# A minibinder for Sphaerochaeta 6-phosphogluconolactonase

The target was 6-phosphogluconolactonase from Sphaerochaeta sp., possibly a single domain of it. The site was built largely from β-strands, including the one at the N-terminus, together with nearby loops and short helical turns. The binder had 94 residues.

Target sequence: MVLCCFEDTLFVAAELSSEVLVYRLDEEKPRLIQCISTLPRDFHGENTVADIHINKEHRQLYVSNRGHDSIAIFAINRPSSTLHLIAHTKTEKEPRNFTFSPDGSYILVANGSSNSICVHRIAARTGIPRPYSNRLRIEQPVCLTFL

Starting binder: QARRERFSFVADDGDRYDVEVELDGDAVIYIRLDPPPVDASDPAARARLRRNLREVAREIAERYGVDVAALEEIFLDVAEYNLDNGDELTIAVD

Co-folded model of the target and the binder:
């Protein structure tokens, strides 16, 4: 189970059900306000959620799907802090953990099947990642020193 | 800047839980908890998971100053939701 916090809101991955649970923390007890799938409506294969992270600059939640092999991007709505899905971007097979580069311009995705790190560039206007490089060892050494 | 800490927690029954926490100053902003596999159809295994999740939630809360009651409630609620809906999907396919 993976969770992250933003603006008195908790986003929790239900890994086996492929959902994000959204809790408000602005009262004494956590309040569940939303359950939302990380998958496209037409996907019926096996999937687990591997990781979640918030891009604060774009007010977005990023979720890695292990099976669908994608990163789901959710907008975080104001003022409710509920999620709505805006995109899926393809990854290599079996994405696991991911992280943002220090300047927030890239996302680094660790893929379980290939034992590789793939780099995606985050579009500054939309927050949507796009493939940039397939392998860390073929990238600039300067980009690697941040990790 | 966010900093990351990792540890393993061994519950009283010997089950191992791998924990990752990210902190911004003293505030917890991310938790990853990797429990051992659980047979969702086995009530005894589910009961064991619930006991162990309370133990690991107390350890995290003690280390990082998080509200223990809230963390326990969230861990238990999410674990039960995940097992109920994950297992239900598997059965419905076949």
């Amino acid at each position: 189970m993976v969770l992250c916090c933003f603006e008195d809101t908790l986003f929790v991955a239900a890994e086996l059900s492929s959902e994000v649970l959204v809790y408000r923390l602005d009262e004494e007890k956590p309040r569940l306000i939303q359950c939302i799938s990380t998958l496209p409506r037409d996907f019926h294969g096996e999937n687990t959620v591997a990781d979640i992270h918030i891009n604060k600059e774009h007010r977005q939640l990023y979720v890695s799907n292990r099976g669908h092999d994608s990163i789901a991007i959710f907008a975080i709505n104001r003022p409710s802090s509920t999620l709505h899905l805006i995109a899926h971007t393809k990854t290599e097979k079996e994405p696991r953990n991911f992280t943002f580069s220090p300047d927030g311009s890239y996302i680094l995705v660790a893929n379980g099947s290939s034992n590789s790190i793939c780099v995606h560039r985050i579009a500054a206007r939309t927050g949507i990642p796009r493939p940039y490089s397939n392998r860390l060892r073929i990238e600039q050494p300067v980009c690697l020193t941040f990790l | 800047q966010a900093r990351r800490e990792r540890f393993s927690f061994v519950a009283d029954d010997g089950d191992r839980y791998d924990v990752e926490v990210e902190l911004d100053g003293d505030a917890v902003i991310y938790i990853r908890l990797d429990p051992p596999p659980v047979d969702a159809s086995d009530p005894a295994a589910r009961a064991r998971l619930r006991r162990n999740l309370r133990e690991v939630a107390r350890e995290i809360a003690e280390r990082y100053g998080v509200d223990v009651a809230a963390l326990e409630e969230i861990f238990l609620d999410v674990a039960e939701y995940n097992l109920d809906n994950g297992d239900e999907l598997t059965i419905a396919v076949d």

All structures and outcomes here were computed, with the predicted interface used to judge each design, and nothing was measured.

In the starting model, binder strand 3 paired with the target's first strand, with backbone hydrogen bonds from binder I29, I31 and L33 to target C5, L3 and M1. Binder helix 2 lay across the neighboring surface, running from target P30 to the turn at target E15, L16 and S17. Each mutant was made from the running best and compared with it.

## Strand 1 and the binder's C-terminal loop

S8T, in binder strand 1, had a neutral influence on predicted binding. Neither serine nor threonine made steady contact with the target, so the extra methyl group had no partner there. Binder L33 picked up a contact with target M1, but the starting design remained the running best.

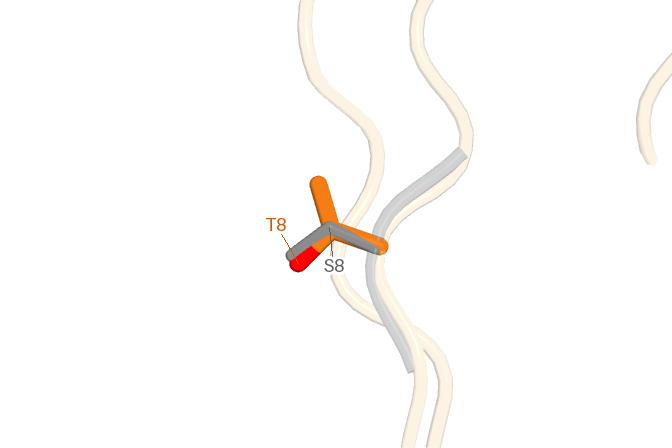
S8T, with no target residue near enough to draw; in the close-ups the old side chain is gray, the new one orange and target residues blue. Here and below, any dashes link polar atoms that lie close in one sampled model; a bond that most other predictions lack is treated as absent in the text.

The next mutant, V93R, was predicted to be a tighter binder than the running best. The valine, in the binder's C-terminal loop, had no steady target contact, and the arginine only grazed target R66, a like charge. Elsewhere, binder L89 settled against target L16, while binder D77 lost its hydrogen bond to target Y23. These contacts did not clearly explain the gain. V93R was carried forward.

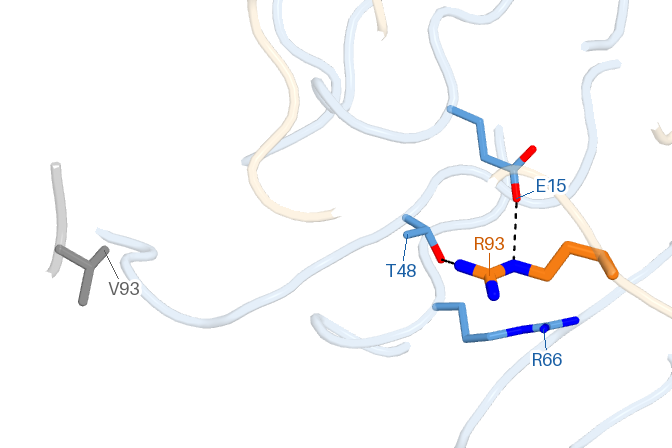
V93R near target E15, T48 and R66, with the old binder laid onto the new pose.

## Along helix 2

N82E was a predicted gain for binding. In the running best, the asparagine rested against target A14 and L16 and hydrogen-bonded to the backbone of target E15 and L16. Glutamate kept all of this and also reached the backbone of target S17, and the bond from binder D77 to target Y23 returned. A carboxylate is a strong acceptor for backbone NH groups exposed at a helical turn, which probably explains why it suited this spot. N82E was kept.

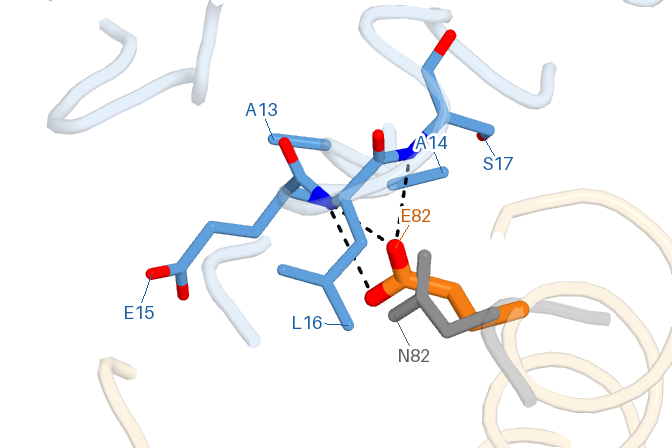
N82E beside target A13, A14, E15, L16 and S17.

Carrying E73Q, the binder was predicted to bind better than the running best. The glutamate had simply leaned on target P30, whereas glutamine held that contact and added a hydrogen bond to the proline's backbone. Proline offers only a carbonyl oxygen, which an amide can donate to and a charged carboxylate cannot. That bond may have outweighed the loss of the contacts that binder D77 and V78 had made with target Y23. E73Q joined the running best.

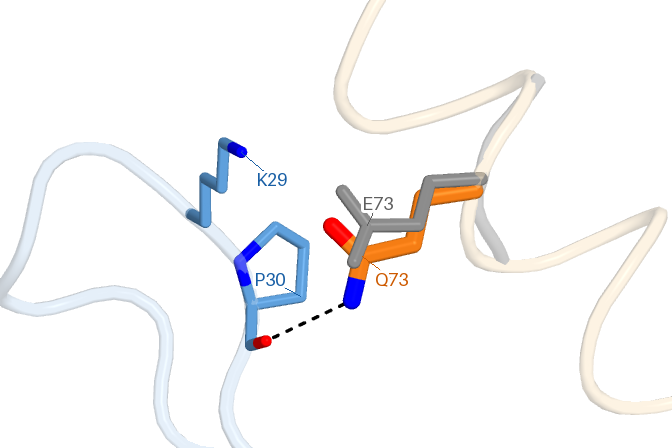
E73Q beside target K29 and P30.

N85H was expected to leave affinity for the target intact. The asparagine, further along helix 2, had no steady partner, and the larger histidine reached target S17. Resting a ring against a small polar residue presumably buried too little surface to matter, and the mutation was not kept.

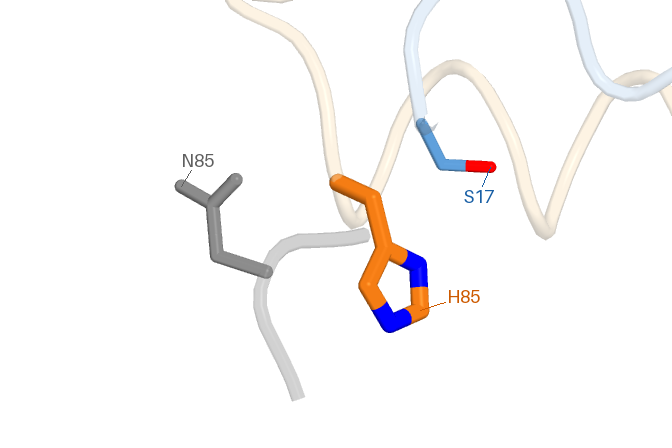
N85H beside target S17.

## Strand 2 and the two ends of the helix

D24R, in binder strand 2, made no real difference to modelled binding. It replaced a salt bridge to target K56 with a positive charge close to that lysine. Tolerance of such a reversal suggested that the pair contributed little, as is common for charges exposed to water. The aspartate stayed.

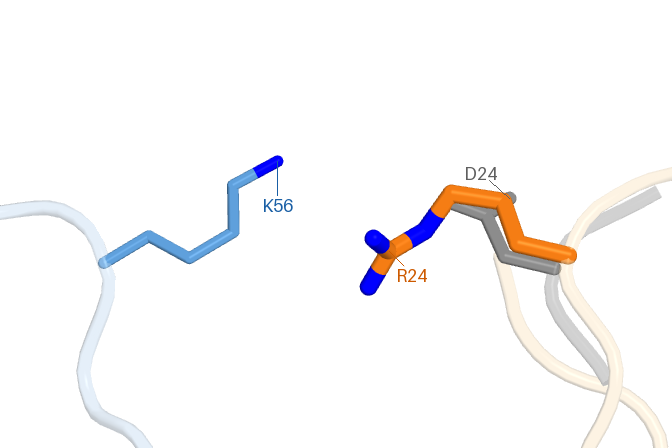
D24R beside target K56.

The double mutant A70S/N85H was predicted to be about as tight a binder as the running best. Serine sat against target P30 as alanine had, with no hydrogen bond to the target from its hydroxyl, and histidine again reached target S17. Neither mutation was retained.

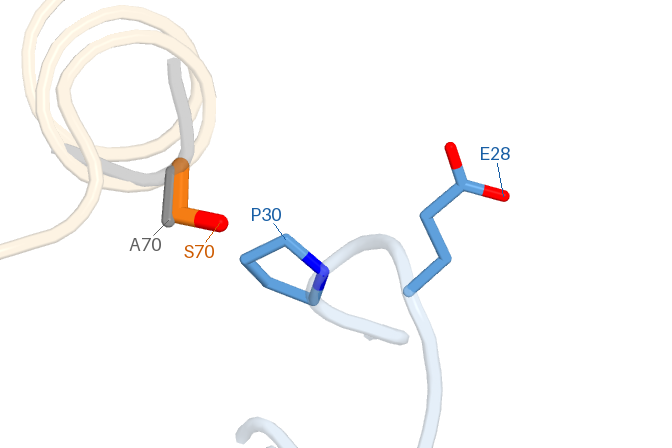
A70S near target E28 and P30.

Y81R was binding-neutral in the prediction. The tyrosine on helix 2 covered target A14, E19, L21 and C35 and hydrogen-bonded to that glutamate. Arginine formed a salt bridge with target E19 but kept only the packing against target L21. Elsewhere, binder L33, I74 and D77 gained contacts with target M1, V12 and Y23, respectively. The charge pair and these adjustments seemed to make up for the lost aromatic surface without exceeding it, so tyrosine remained.

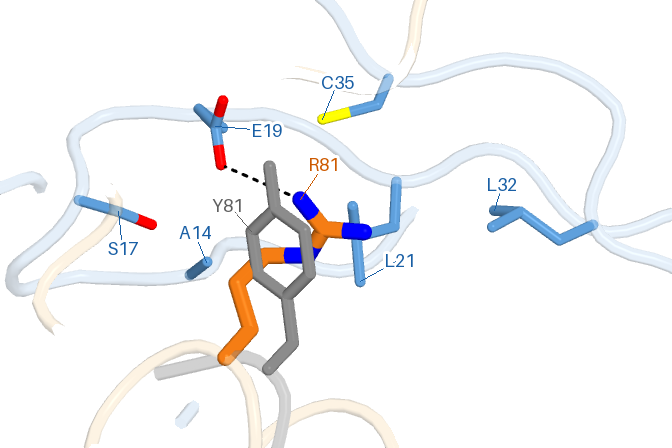
Y81R among target A14, S17, E19, L21 and C35.

## The paired strand and its neighbors

With I29V, the binder was predicted to bind like the running best. Both residues made the same backbone hydrogen bond to target C5. Since the contact ran through the main chain, and both β-branched side chains favor strands, shortening this one probably cost little. I29V was left out.

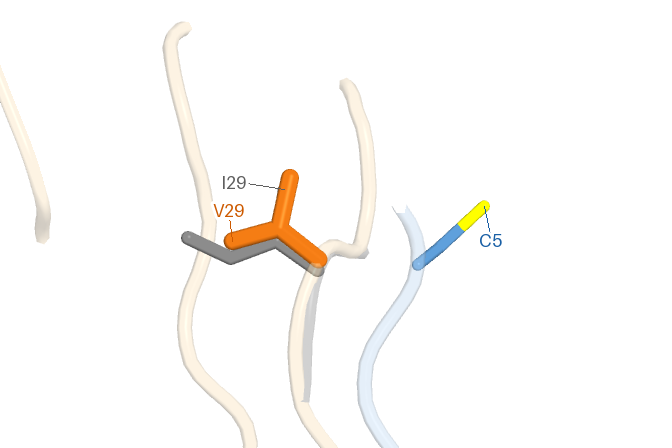
I29V beside target C5.

Y30W/E82M was expected to lower affinity for the target sharply. Binder Y30, on strand 3, had lain against target V2 and H53 and hydrogen-bonded to target D51. Tryptophan kept the packing, extended it to target C4 and bonded to the backbone of target I52, but lost the bond to the aspartate.

On helix 2, methionine retained only the contact with target A14. It gave up the packing on target L16 and all the glutamate's hydrogen bonds to the turn at target E15, L16 and S17. Leaving those backbone groups without a partner was a plausible cost, but the two mutations came together and the blame could not be divided. Both were dropped.

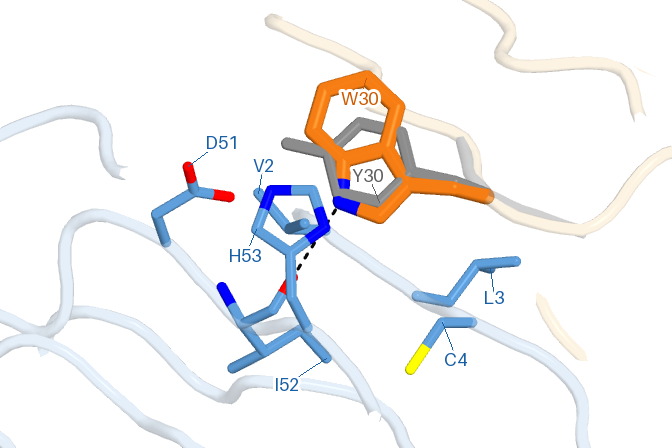
Y30W among target V2, C4, D51, I52 and H53.

A70S/Y81R had a neutral effect on computed binding. Serine again preserved the contact with target P30, and arginine again traded the tyrosine's broad packing for a salt bridge to target E19. The pair behaved much like Y81R alone, and the running best stood.

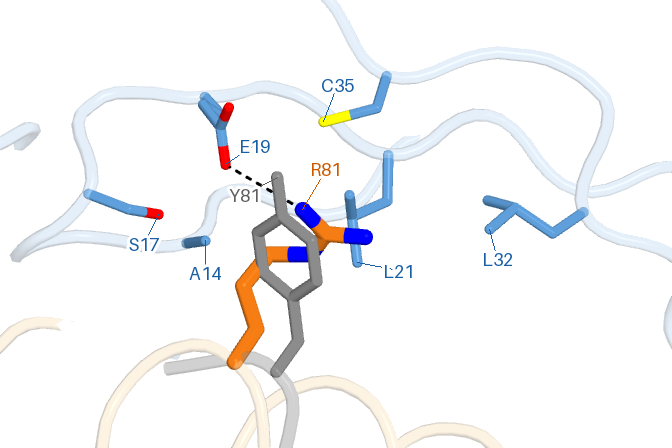
Y81R, from the A70S/Y81R mutant, among target A14, E19, L21 and C35.

E22D, in binder strand 2, gave what was predicted to be a far looser binder than the running best. Glutamate and aspartate alike only brushed target H53, so the direct contact explained little. The larger changes were nearby: binder Y30 lost target V2 and D51 and bonded instead to the backbone of target I54. Binder D24 lost its salt bridge to target K56, which now lay against binder V28.

Because D24R had been tolerated, the lost salt bridge was an unlikely main cause. The shorter side chain may instead have unsettled the sheet around binder Y30. Glutamate was retained.

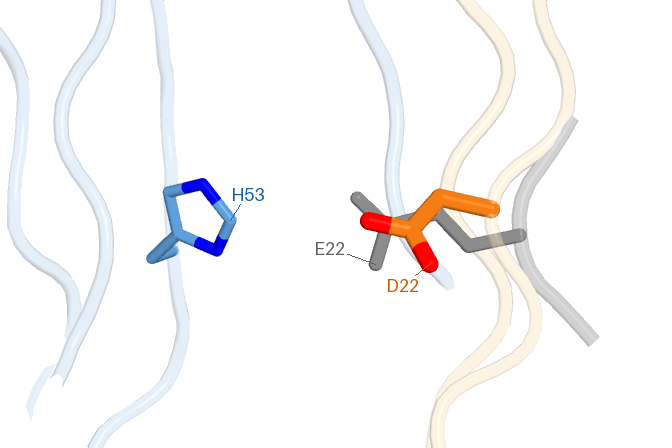
E22D beside target H53.

Y30L was a predicted loss for binding. Leucine still touched target V2, but lacked the tyrosine's contact with target H53 and its hydrogen bond to target D51. The surrounding packing shifted too: target L3 lost binder I31 and gained binder I74 and F75, while binder Y81 came away from target A14. With no second mutation involved, this mutant showed that the tyrosine mattered, probably through both its ring and its hydroxyl. It stayed in place.

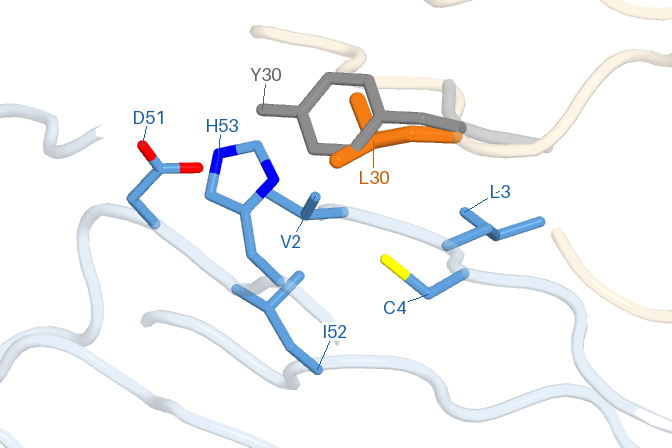
Y30L among target V2, C4, D51 and H53.

## Helix 2 and the loop after strand 3

Carrying L89V, the binder was predicted to bind much as the running best did. Neither residue, late in helix 2, held a steady target contact in this comparison. Binder F75 gained packing against target L3 and binder Y81 lost its packing against target E19, with no net benefit. The mutation was not adopted.

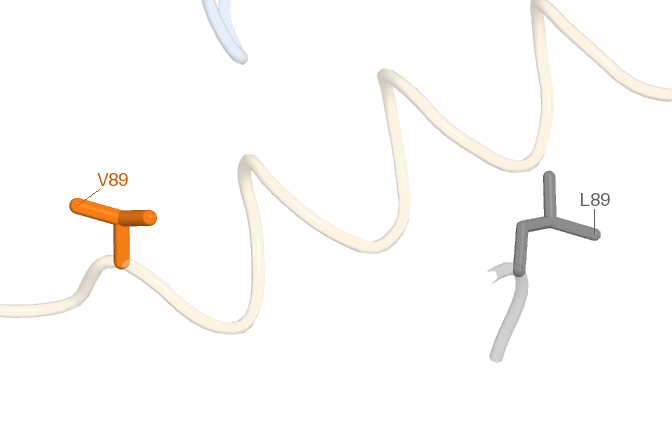
L89V, with the old binder laid onto the new pose and no target residue near enough to draw.

D77V was expected to lower affinity greatly. Aspartate and valine both made only glancing contact with target Y23, but other contacts along the helix suffered. Binder Q73 lost its hydrogen bond to target P30, binder Y81 its packing against target E19, and binder E82 its bond to the backbone of target S17. A β-branched residue in mid-helix may have disturbed how the whole helix sat. The aspartate was kept.

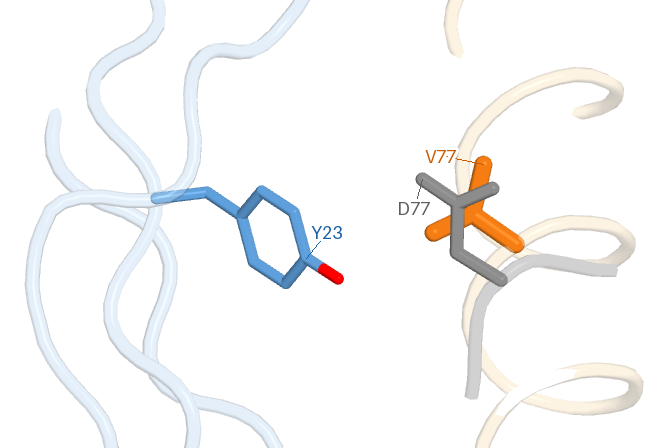
D77V beside target Y23.

P35Q/L89Q favored binding to the target in the prediction. Neither original residue had a steady target contact. Glutamine 35, in the binder loop after strand 3, just reached target M1, and binder glutamine 89 lightly touched target L16. Such faint contacts did not account for the gain, and neither mutation could be credited alone. Both were carried forward.

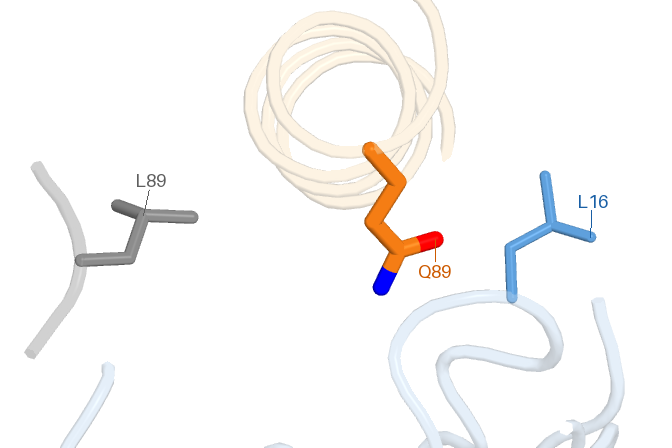
L89Q near target L16, with the old binder laid onto the new pose.

## The finished complex

The overall best design carried P35Q/E73Q/N82E/L89Q/V93R. It was predicted to bind far better than the starting design, and its interface was modelled with confidence.

Final binder: QARRERFSFVADDGDRYDVEVELDGDAVIYIRLDQPPVDASDPAARARLRRNLREVAREIAERYGVDVAALEQIFLDVAEYELDNGDEQTIARD

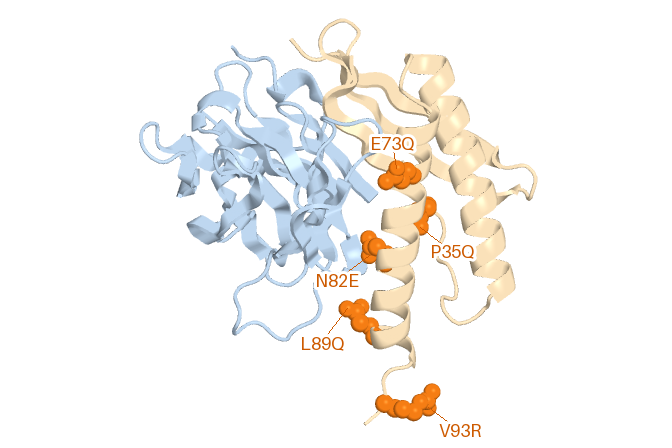
The final complex, with the target pale blue, the binder pale orange and the side chains that differ from the start shown as orange spheres.

## What the target asks of a binder

The predictions favored a binder strand paired with target M1, L3 and C5, carrying tyrosine at binder position 30 to meet target V2, H53 and D51. Binder R32 also held target D51 through a salt bridge, although it was never varied.

On helix 2, they favored glutamine at 73 for the backbone of target P30 and glutamate at 82 for the turn at target E15 to S17. Between these, hydrophobic binder residues I74, F75 and V78, also untested, covered target M1, L3, L10 and V12. Binder position 81 accepted tyrosine or arginine, both able to engage target E19 and L21. The substitutions tried at binder positions 8, 24, 29, 70 and 85 changed little, while arginine at 93 and the glutamine pair at 35 and 89 helped for unclear reasons.

The models argued against leucine at binder position 30, the Y30W/E82M combination, aspartate at 22 and valine at 77. The last two positions hardly touched the target, yet changing them appeared to disturb the neighbors that did.